# Designing an antibody Fv against the ATP synthase epsilon chain

The target was the ATP synthase epsilon chain from Planctomycetota.

Target sequence: MSDFTKPLKCVIISPAGKLLDCSAVGVTFIAHDGSVGVLSNHMPMLCELGLGIMEVELVSTAPKTTPKKFALIDGGFALIHSNMINIIANDAVPGWDLKKEKIDILIESGKKKIKGVPETSEIYTHQTKKNALLEKLVAIAG

Starting Fv, numbered sequentially along each chain: VH: EVQLVESGGGLVQPGGSLRLSCAASGFNNKFSIQVWVRQAPGKGLEWVAFIVNPISEAYYADTMKGRFTISRDNSKNTLYLQMNSLRAEDTAVYYCTRTNLDNLTFDVWGQGTLVTVSS VL: DIQMTQSPSSLSASVGDRVTITCSASSSVSNVYWYQQKPGKSPKPWIYRTSNLQSGVPSRFSGSGSGTDFTLTISSLQPEDFATYYCQHLFSVPQTFGQGTKVEIK

In silico complex, binder last:
């Protein structure tokens, strides 16, 4: 059996910069067509990201704690190789250090982006789902 | 406007080396996925390598591994492909391109630079 | 590695014909991406995420499929559609292209 204590290195980067660089017990993210869980020694994989909330289970030095971090990821790639997972995100909103005012600004910006856009369009439905996930991110991270 | 311009191709003997350059403009250097793709005369497209900035992780097709090195010079906004131990089958037009992060296509391509490996 | 196999390798058709190009992956992929290339030119993105037309692509083009089997369809072939079409997956490294399908106007 592989050594289960070997941590998975998890990195999240976006056009805004590096958002996370940590040791993780496991990572769950949303691929374009479903949820994917990654543990230590996962086979090499490159995966297209969808829109969803990513969960990172952090390695903790404190006994019996498994702290978690959440981020909204909107497109990009997950690159899994050599016990590392690199999330190369088109857009990402970290749930840590999150203030409700910031989320409200993002939601309002999204509403302006779809003003006058047909409700059946991909742009409208994508942004509506994204706004709902931003609300969820505040709830689960707060 | 994003533009990519390749250079450095030419005639080289088997076993030789060349370094290809791809100058980029209108492009965010801080976060990018840049790609080399080649096309042998009369043949199809072949993925060669990509590099992810800022983590500078590079990945290669198996047939190029150990002979080719993809790299960047961020101060010059230039992508490189160092090609060593060249073989006749490496004869191709070499394109640089990038992954568009909104729709994941290779959306901007250079004009290509021809590498001919012949004795 | 995931292999992408296009069929046919080449075809000749008349203006107005319905043309279908298939792309088969050796194992399941999330989506395919289509490129058009004319002789002496660089490839252009054509269809992204299986079924979405790139900006400027005529509505006579469409894409469909899932899993391992994907298609590009031209509902009424036009003279400007003479080109080679490539499919590609992005699911894993290497991000392999199909061998191409050359479309010739009769």
């Amino acid at each position: 059996m592989s050594d289960f204590t070997k941590p998975l290195k998890c990195v999240i980067i976006s056009p805004a910069g590096k958002l996370l660089d940590c040791s993780a017990v496991g990572v769950t993210f949303i691929a374009h067509d479903g949820s994917v869980g990654v543990l230590s020694n996962h086979m090499p994989m490159l995966c297209e990201l969808g829109l969803g909330i990513m969960e990172v289970e952090l390695v903790s030095t404190a006994p019996k704690t498994t702290p978690k971090k959440f981020a909204l990821i909107d497109g990009g790639f997950a690159l899994i190789h050599s016990n590392m997972i690199n999330i190369i995100a088109n857009d990402a909103v970290p749930g840590w250090d999150l203030k409700k005012e910031k989320i409200d600004i993002l939601i309002e910006s999204g509403k302006k982006k779809i003003k006058g856009v047909p409700e059946t369009s991909e742009i409208y439905t994508h942004q509506t789902k994204k706004n709902a996930l931003l609300e969820k991110l505040v709830a689960i991270a707060g | 406007e994003v533009q990519l311009v390749e250079s450095g191709g030419g005639l080289v003997q088997p076993g030789g080396s060349l370094r290809l350059s791809c100058a980029a403009s209108g492009f965010n250097n801080k976060f990018s996925i840049q790609v080399w793709v080649r096309q042998a005369p009369g043949k199809g497209l072949e993925w060669v390598a990509f590099i992810v900035n800022p983590i500078s992780e590079a990945y290669y097709a198996d047939t190029m591994k150990g002979r080719f090195t993809i790299s960047r010079d961020n101060s010059k906004n230039t992508l490189y492909l160092q090609m060593n131990s060249l073989r006749a089958e490496d004869t191709a037009v070499y394109y640089c391109t990038r992954t568009n992060l909104d729709n994941l296509t290779f959306d901007v391509w250079g004009q290509g630079t021809l590498v001919t490996v012949s004795s | 590695d995931i292999q992408m196999t296009q069929s046919p390798s080449s075809l000749s058709a008349s203006v107005g014909d319905r043309v279908t190009i298939t792309c088969s992956a050796s194992s399941s992929v999330s989506n395919v991406y289509w490129y058009q290339q004319k002789p002496g030119k660089s490839p252009k993105p054509w269809i992204y995420r299986t079924s979405n037309l790139q900006s400027g692509v005529p509505s006579r083009f469409s894409g469909s499929g899932s899993g391992t089997d994907f298609t590009l369809t031209i509902s009424s072939l036009q003279p400007e559609d003479f080109a080679t079409y490539y499919c590609q997956h992005l699911f894993s490294v290497p991000q392999t292209f199909g061998q191409g399908t050359k479309v010739e106007i009769k």

None of these binders was made or assayed, so all structures and binding effects are predictions.

## 1. VH Phe31→Leu + VL Leu90→Thr + VL Val93→Thr

Predicted affinity was higher, and this variant became the incumbent. The starting Fv had no reliable binding pose. Now VH Leu31, in CDR-H1, rested against target Ser14, Pro15 and Ile88, while in CDR-L3, Thr90 grazed target Leu46 and Thr93 grazed target His81. The leucine made the most substantial contact, but no mutation could be credited individually.

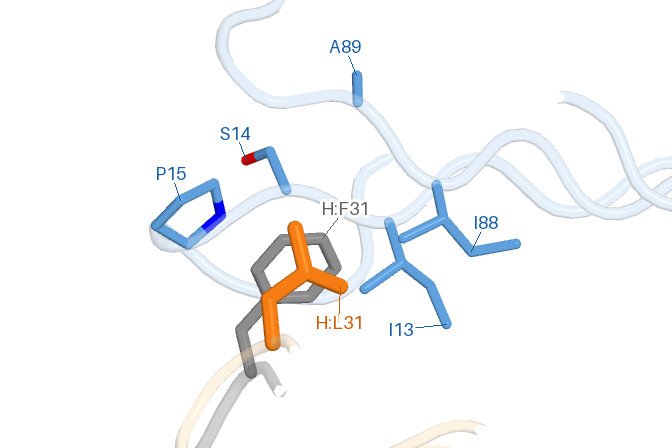
VH Phe31→Leu near target Ser14, Pro15 and Ile88, with the old side chain gray, the new one orange and target residues blue. Here and below, any dashes link polar atoms that lie close in one sampled model; the description keeps to bonds found in a majority of the models.

## 2. VH Pro54→Val + VL Ser92→Asn

The calculation was indifferent to this pair, so the incumbent stayed. In CDR-H2, valine lay against target Ile13 as proline had. VL Asn92 brushed only target Leu46, whereas serine had also skimmed Pro44 and Met45, and VH Phe50 lost its packing against target Leu79.

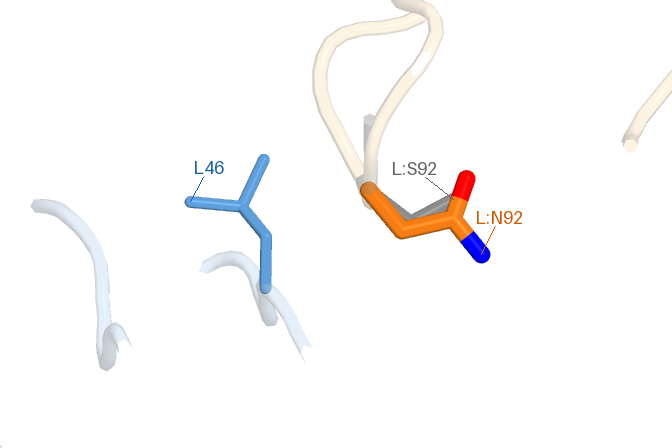
VL Ser92→Asn beside target Leu46, with the old binder laid onto the new pose.

## 3. VH Asp102→Tyr + VH Leu104→Ala + VL Arg49→Tyr

This variant was strongly disfavored by the calculation. In the incumbent's CDR-H3, Asp102 hydrogen-bonded to target Asn90, and Leu104 leaned on target Glu48 and Phe77. VL Arg49, in CDR-L2, lay against target His32 and formed a salt bridge with Glu48. The variant could not be placed reliably, perhaps because it gave up both charge pairing and hydrophobic bulk.

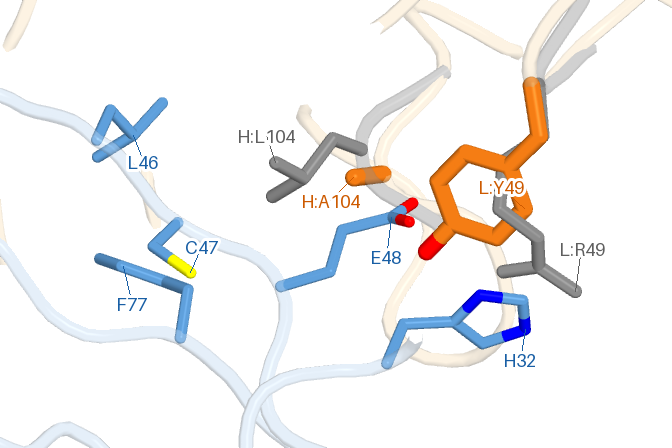
VL Arg49→Tyr + VH Leu104→Ala laid onto the earlier design's pose, near target His32, Glu48 and Phe77.

## 4. VL Phe91→Asp

The mutation was predicted to destabilize the complex and was discarded. Phe91, in CDR-L3, had packed against target Met45 and made a backbone-to-backbone hydrogen bond with target Leu46. With aspartate, no dependable pose emerged. A carboxylate is costly to strip of water and probably suited the methionine surface poorly.

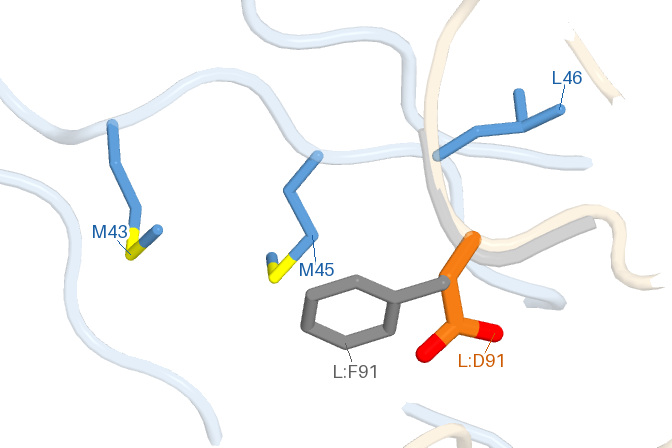
VL Phe91→Asp near target Met43, Met45 and Leu46.

## 5. VL Tyr33→Asp + VL Arg49→Leu + VL Phe91→Ser

Predicted affinity was lower than the incumbent's, and the pose became uncertain. The variant removed the ring that met target Met45 and the positive charge paired with target Glu48. It also put an acid in CDR-L1, where tyrosine had grazed that glutamate. Any of these could have contributed.

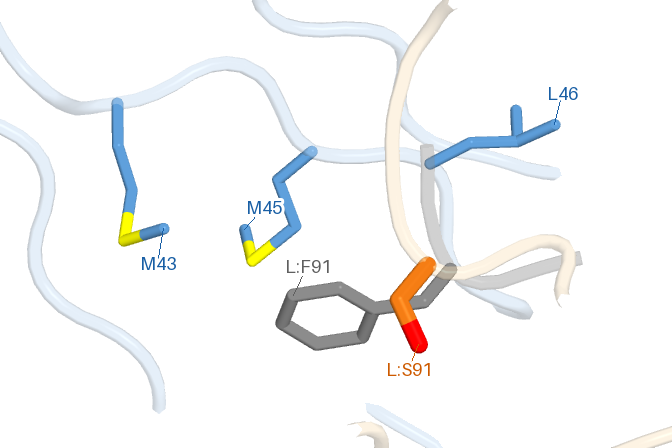
VL Phe91→Ser near target Met43, Met45 and Leu46.

## 6. VH Leu31→Phe + VL Thr90→Ile

The calculation disfavored this pair. VH Leu31 had fitted against target Ser14, Pro15 and Ile88, and VL Thr90 had lightly touched target Leu46. Like the starting Fv, this variant had phenylalanine at VH 31, a nonpolar residue at VL 90 and no convincing pose. That suggested Leu31, Thr90 or both mattered.

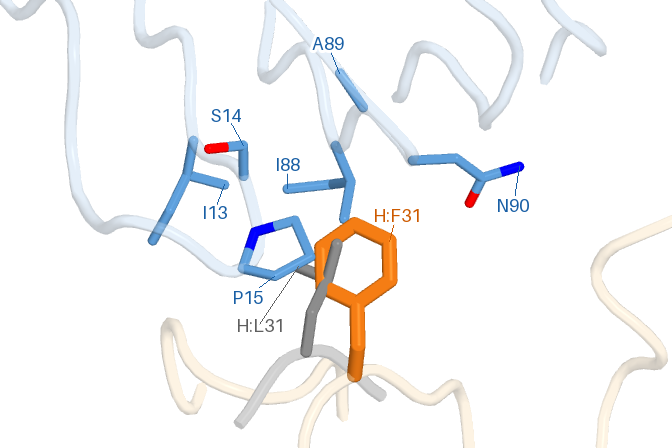
VH Leu31→Phe beside target Ser14, Pro15 and Ile88.

## 7. VH Phe50→Ile + VH Pro54→Trp

These mutations gave much lower predicted affinity. In CDR-H2, Phe50 had contacted target Leu79, and Pro54 target Ile13. Both replacements were hydrophobic, yet no clear binding mode remained. Tryptophan may have been too large, or isoleucine unable to fill the space left by the ring.

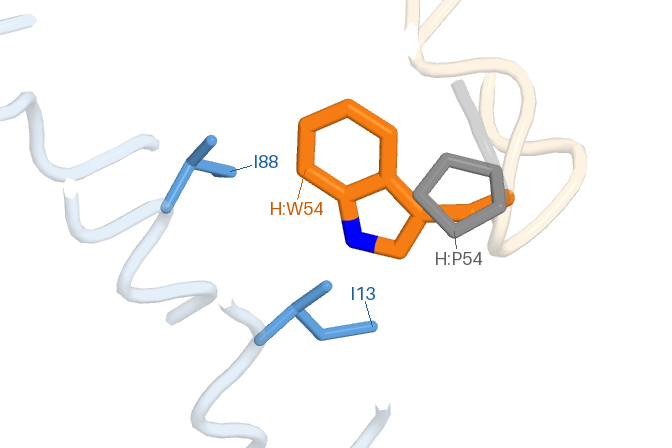
VH Pro54→Trp near target Ile13 and Ile88.

## 8. VH Ile55→Leu

Predicted affinity was essentially unchanged, and isoleucine stayed. Leucine preserved this CDR-H2 contact with target Ile13 and also reached Asn86, while VH Tyr59 gained a hydrogen bond to target His81. The extra contacts brought no evident benefit.

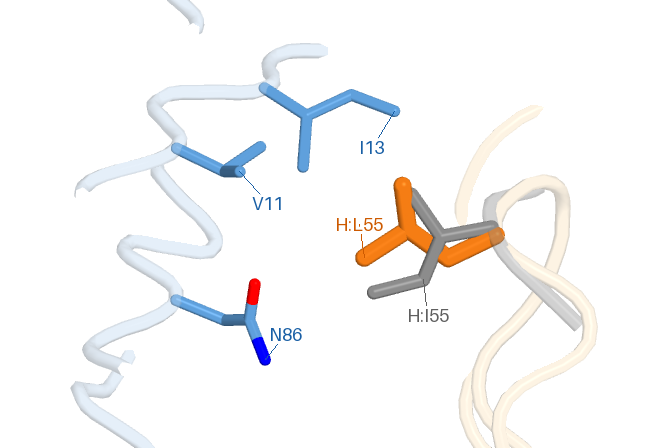
VH Ile55→Leu near target Val11, Ile13 and Asn86.

## 9. VH Val52→Glu

Glutamate was predicted to destabilize the complex severely. Val52, in CDR-H2, had sat against target Ile88, and its replacement left no trustworthy pose. The likely cause was a longer, charged side chain pressed into a hydrophobic patch.

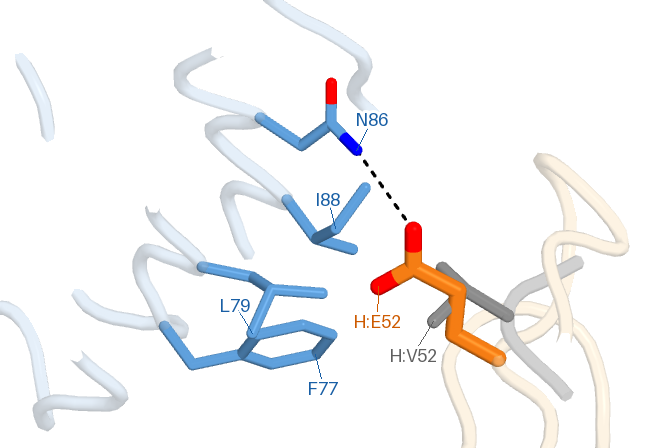
VH Val52→Glu near target Phe77, Leu79 and Ile88.

## 10. VH Tyr59→Met + VH Leu101→Asn + VL Arg49→Asn

The calculation put this variant about level with the incumbent, which was retained. VH Met59, in CDR-H2, kept tyrosine's contact with target His81 but lost Leu79. VH Asn101 met target Phe77 as leucine had. VL Asn49 lost the salt bridge and the contact with target His32, merely grazing Glu48. New packing of VH Ile33 against target Leu46 and VH Val52 against target Phe77 may have compensated.

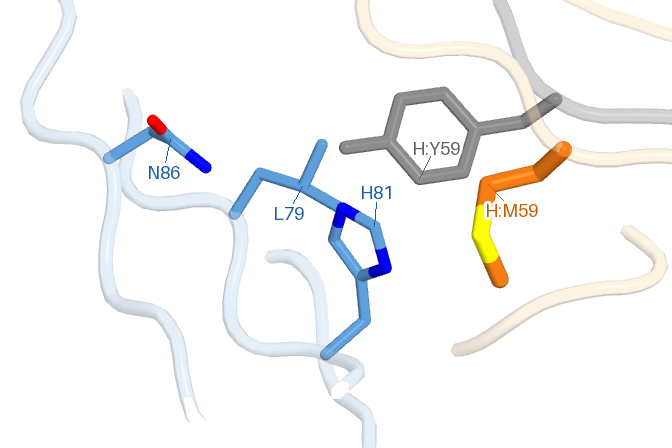
VH Tyr59→Met near target Leu79, His81 and Asn86.

## 11. VH Asn100→Ser + VH Leu101→Gly

Predicted affinity was much higher, making this the new incumbent. Neither residue at VH 100 touched the target consistently. At VH 101, leucine's packing against target Phe77 gave way to a hydrogen bond from the glycine backbone to target Asn90, which lost its bond to VH Asp102. VH Leu104 gained contact with target Cys47 and a backbone hydrogen bond to Glu48. Glycine permits unusual backbone angles and may have let CDR-H3 settle more closely, though its effect was not separated from serine's.

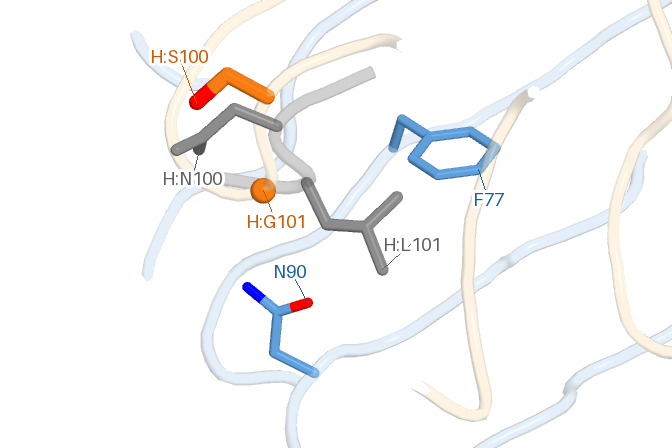
VH Asn100→Ser + VH Leu101→Gly with target Phe77 and Asn90.

## 12. VH Leu31→Ile + VL Arg49→Thr

The pair was heavily disfavored by the calculation. VH Ile31 retained leucine's contacts with target Ser14, Pro15 and Ile88, but VL Thr49 only skimmed target His32 and Glu48. Losing arginine's salt bridge was a plausible cost. However, variant 10 had tolerated that loss while gaining packing elsewhere, and isoleucine's different branching may also have mattered.

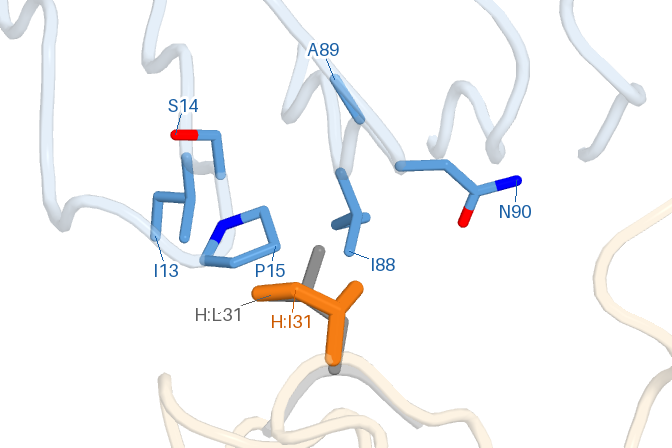
VH Leu31→Ile beside target Ser14, Pro15 and Ile88.

## 13. VH Asn103→Ser + VL Ser92→Asn

Together these were predicted to stabilize the complex, and both were carried forward. Before and after, VH 103 in CDR-H3 only brushed target Glu48, and VL 92 lightly touched target Pro44, Met45 and Leu46. The contacts did not explain the gain.

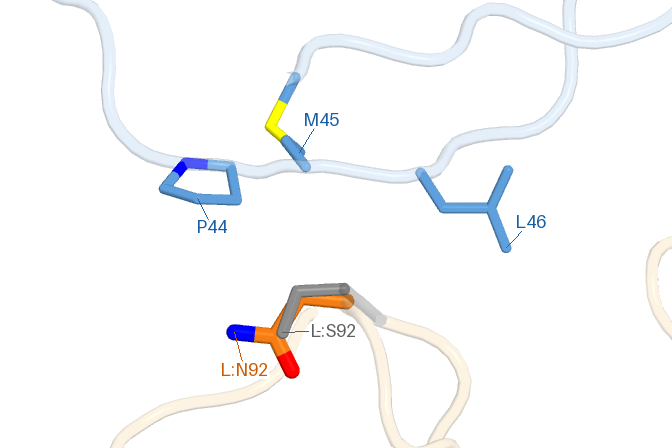
VL Ser92→Asn near target Pro44, Met45 and Leu46.

## 14. VH Tyr59→Leu + VH Thr99→Ile

This variant had lower predicted affinity and was dropped. VH Leu59 kept target His81 but lost Leu79, while VH Ile99 grazed target Leu46 where threonine had made no lasting contact. VH Phe50 switched from target Leu46 to Leu79, VH Leu31 reached target Ile13, and VH Glu57 hydrogen-bonded to target His81. The backbone bonds from VH Gly101 and Leu104 to target Asn90 and Glu48 both disappeared, suggesting that a disturbed CDR-H3 outweighed the new contacts.

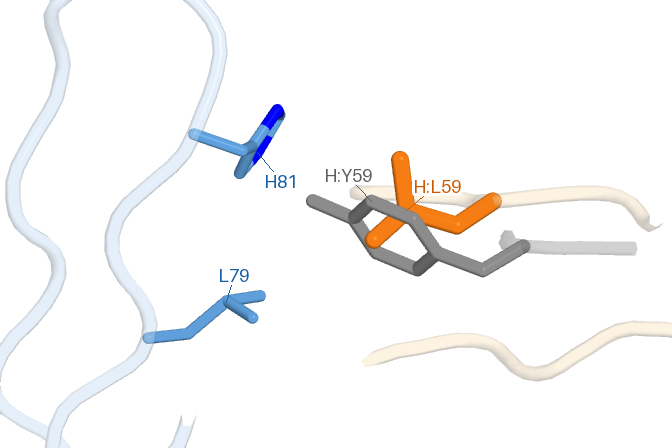
VH Tyr59→Leu near target Leu79 and His81.

## 15. VH Leu104→Ile

Predicted affinity was far lower, so leucine stayed. Isoleucine kept the packing against target Leu46, Cys47 and Glu48 and the backbone bond to Glu48, and even added Phe77. These contacts did not account for the loss, although branching next to the backbone might have strained the loop.

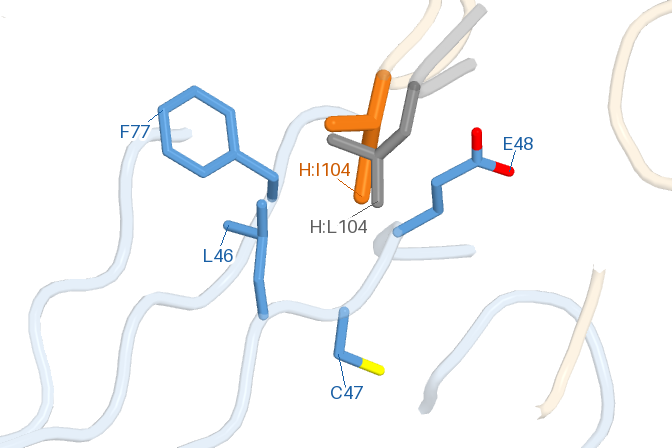
VH Leu104→Ile among target Leu46, Cys47, Glu48 and Phe77.

## 16. VH Pro54→Val

The calculation favored valine, and this variant became the incumbent. Val54 kept proline's contact with target Ile13 and added Ile88, although VH Leu104 lost target Cys47. Fuller coverage of the two isoleucines probably helped. In variant 2, on an earlier background, the same valine had not reached Ile88 and there had been no net gain.

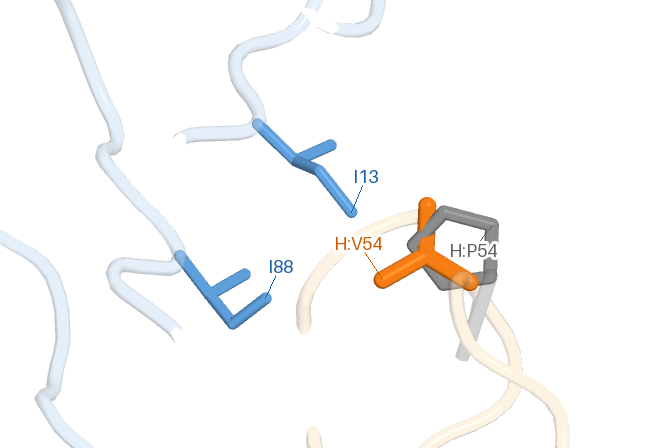
VH Pro54→Val near target Ile13 and Ile88.

## 17. VH Asn29→Ser

The mutation left predicted affinity about the same and was not kept. Neither side chain at this CDR-H1 position made persistent contact with the target, which probably explained the indifference.

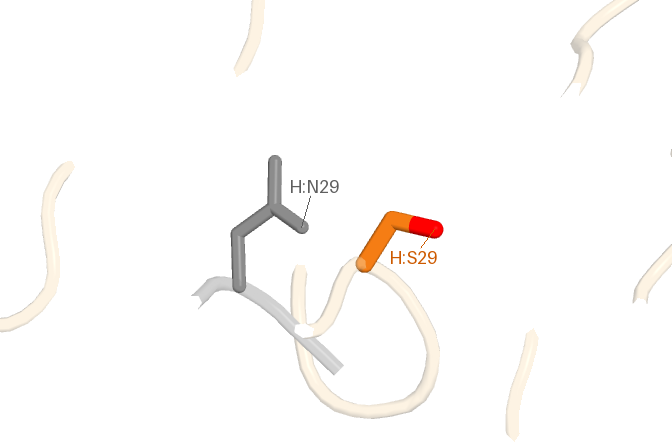
VH Asn29→Ser, with no target residue close enough to draw.

## The final design

Variant 16 was the best overall, with a confidently modelled interface and much higher predicted affinity than the starting Fv. It carried Phe31→Leu + Pro54→Val + Asn100→Ser + Leu101→Gly + Asn103→Ser in VH, and Leu90→Thr + Ser92→Asn + Val93→Thr in VL.

Final sequence: VH: EVQLVESGGGLVQPGGSLRLSCAASGFNNKLSIQVWVRQAPGKGLEWVAFIVNVISEAYYADTMKGRFTISRDNSKNTLYLQMNSLRAEDTAVYYCTRTSGDSLTFDVWGQGTLVTVSS VL: DIQMTQSPSSLSASVGDRVTITCSASSSVSNVYWYQQKPGKSPKPWIYRTSNLQSGVPSRFSGSGSGTDFTLTISSLQPEDFATYYCQHTFNTPQTFGQGTKVEIK

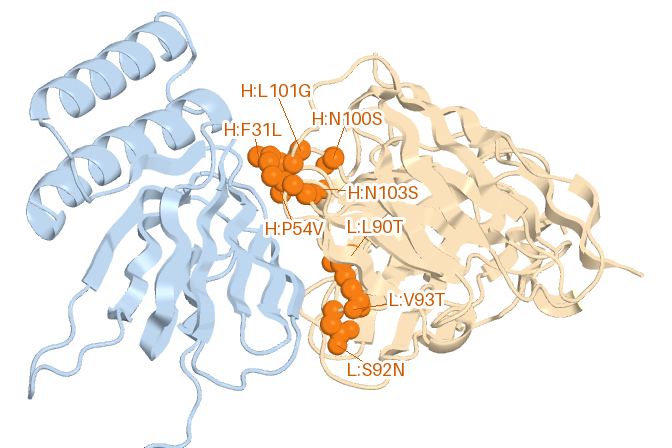
The final complex, with the target pale blue, the binder pale orange and side chains that differ from the start as orange spheres.

## What this target wants from a binder

The predictions favored modestly sized hydrophobic side chains over the target's strands and adjoining loop: VH Leu31 against target Pro15 and Ile88, VH Val54 against Ile13 and Ile88, and VH Ile33 and Val52 against Phe77. Aromatic rings completed the modelled surface, with VH Phe50 on target Leu46, VH Tyr59 on Leu79 and His81, and VL Phe91 on Met45.

In CDR-H3, they favored small residues at 100 and 101 and leucine at 104, with backbone hydrogen bonds to target Asn90 and Glu48. That glutamate also accepted a hydrogen bond from VL Tyr33 and paired with VL Arg49, whose contribution was never isolated.

The clearest things to avoid, by the calculation, were acids at VH 52 or VL 91 and isoleucine at VH 104. Large aromatics at VH 31 or 54 were also disfavored, though only in combination with other mutations.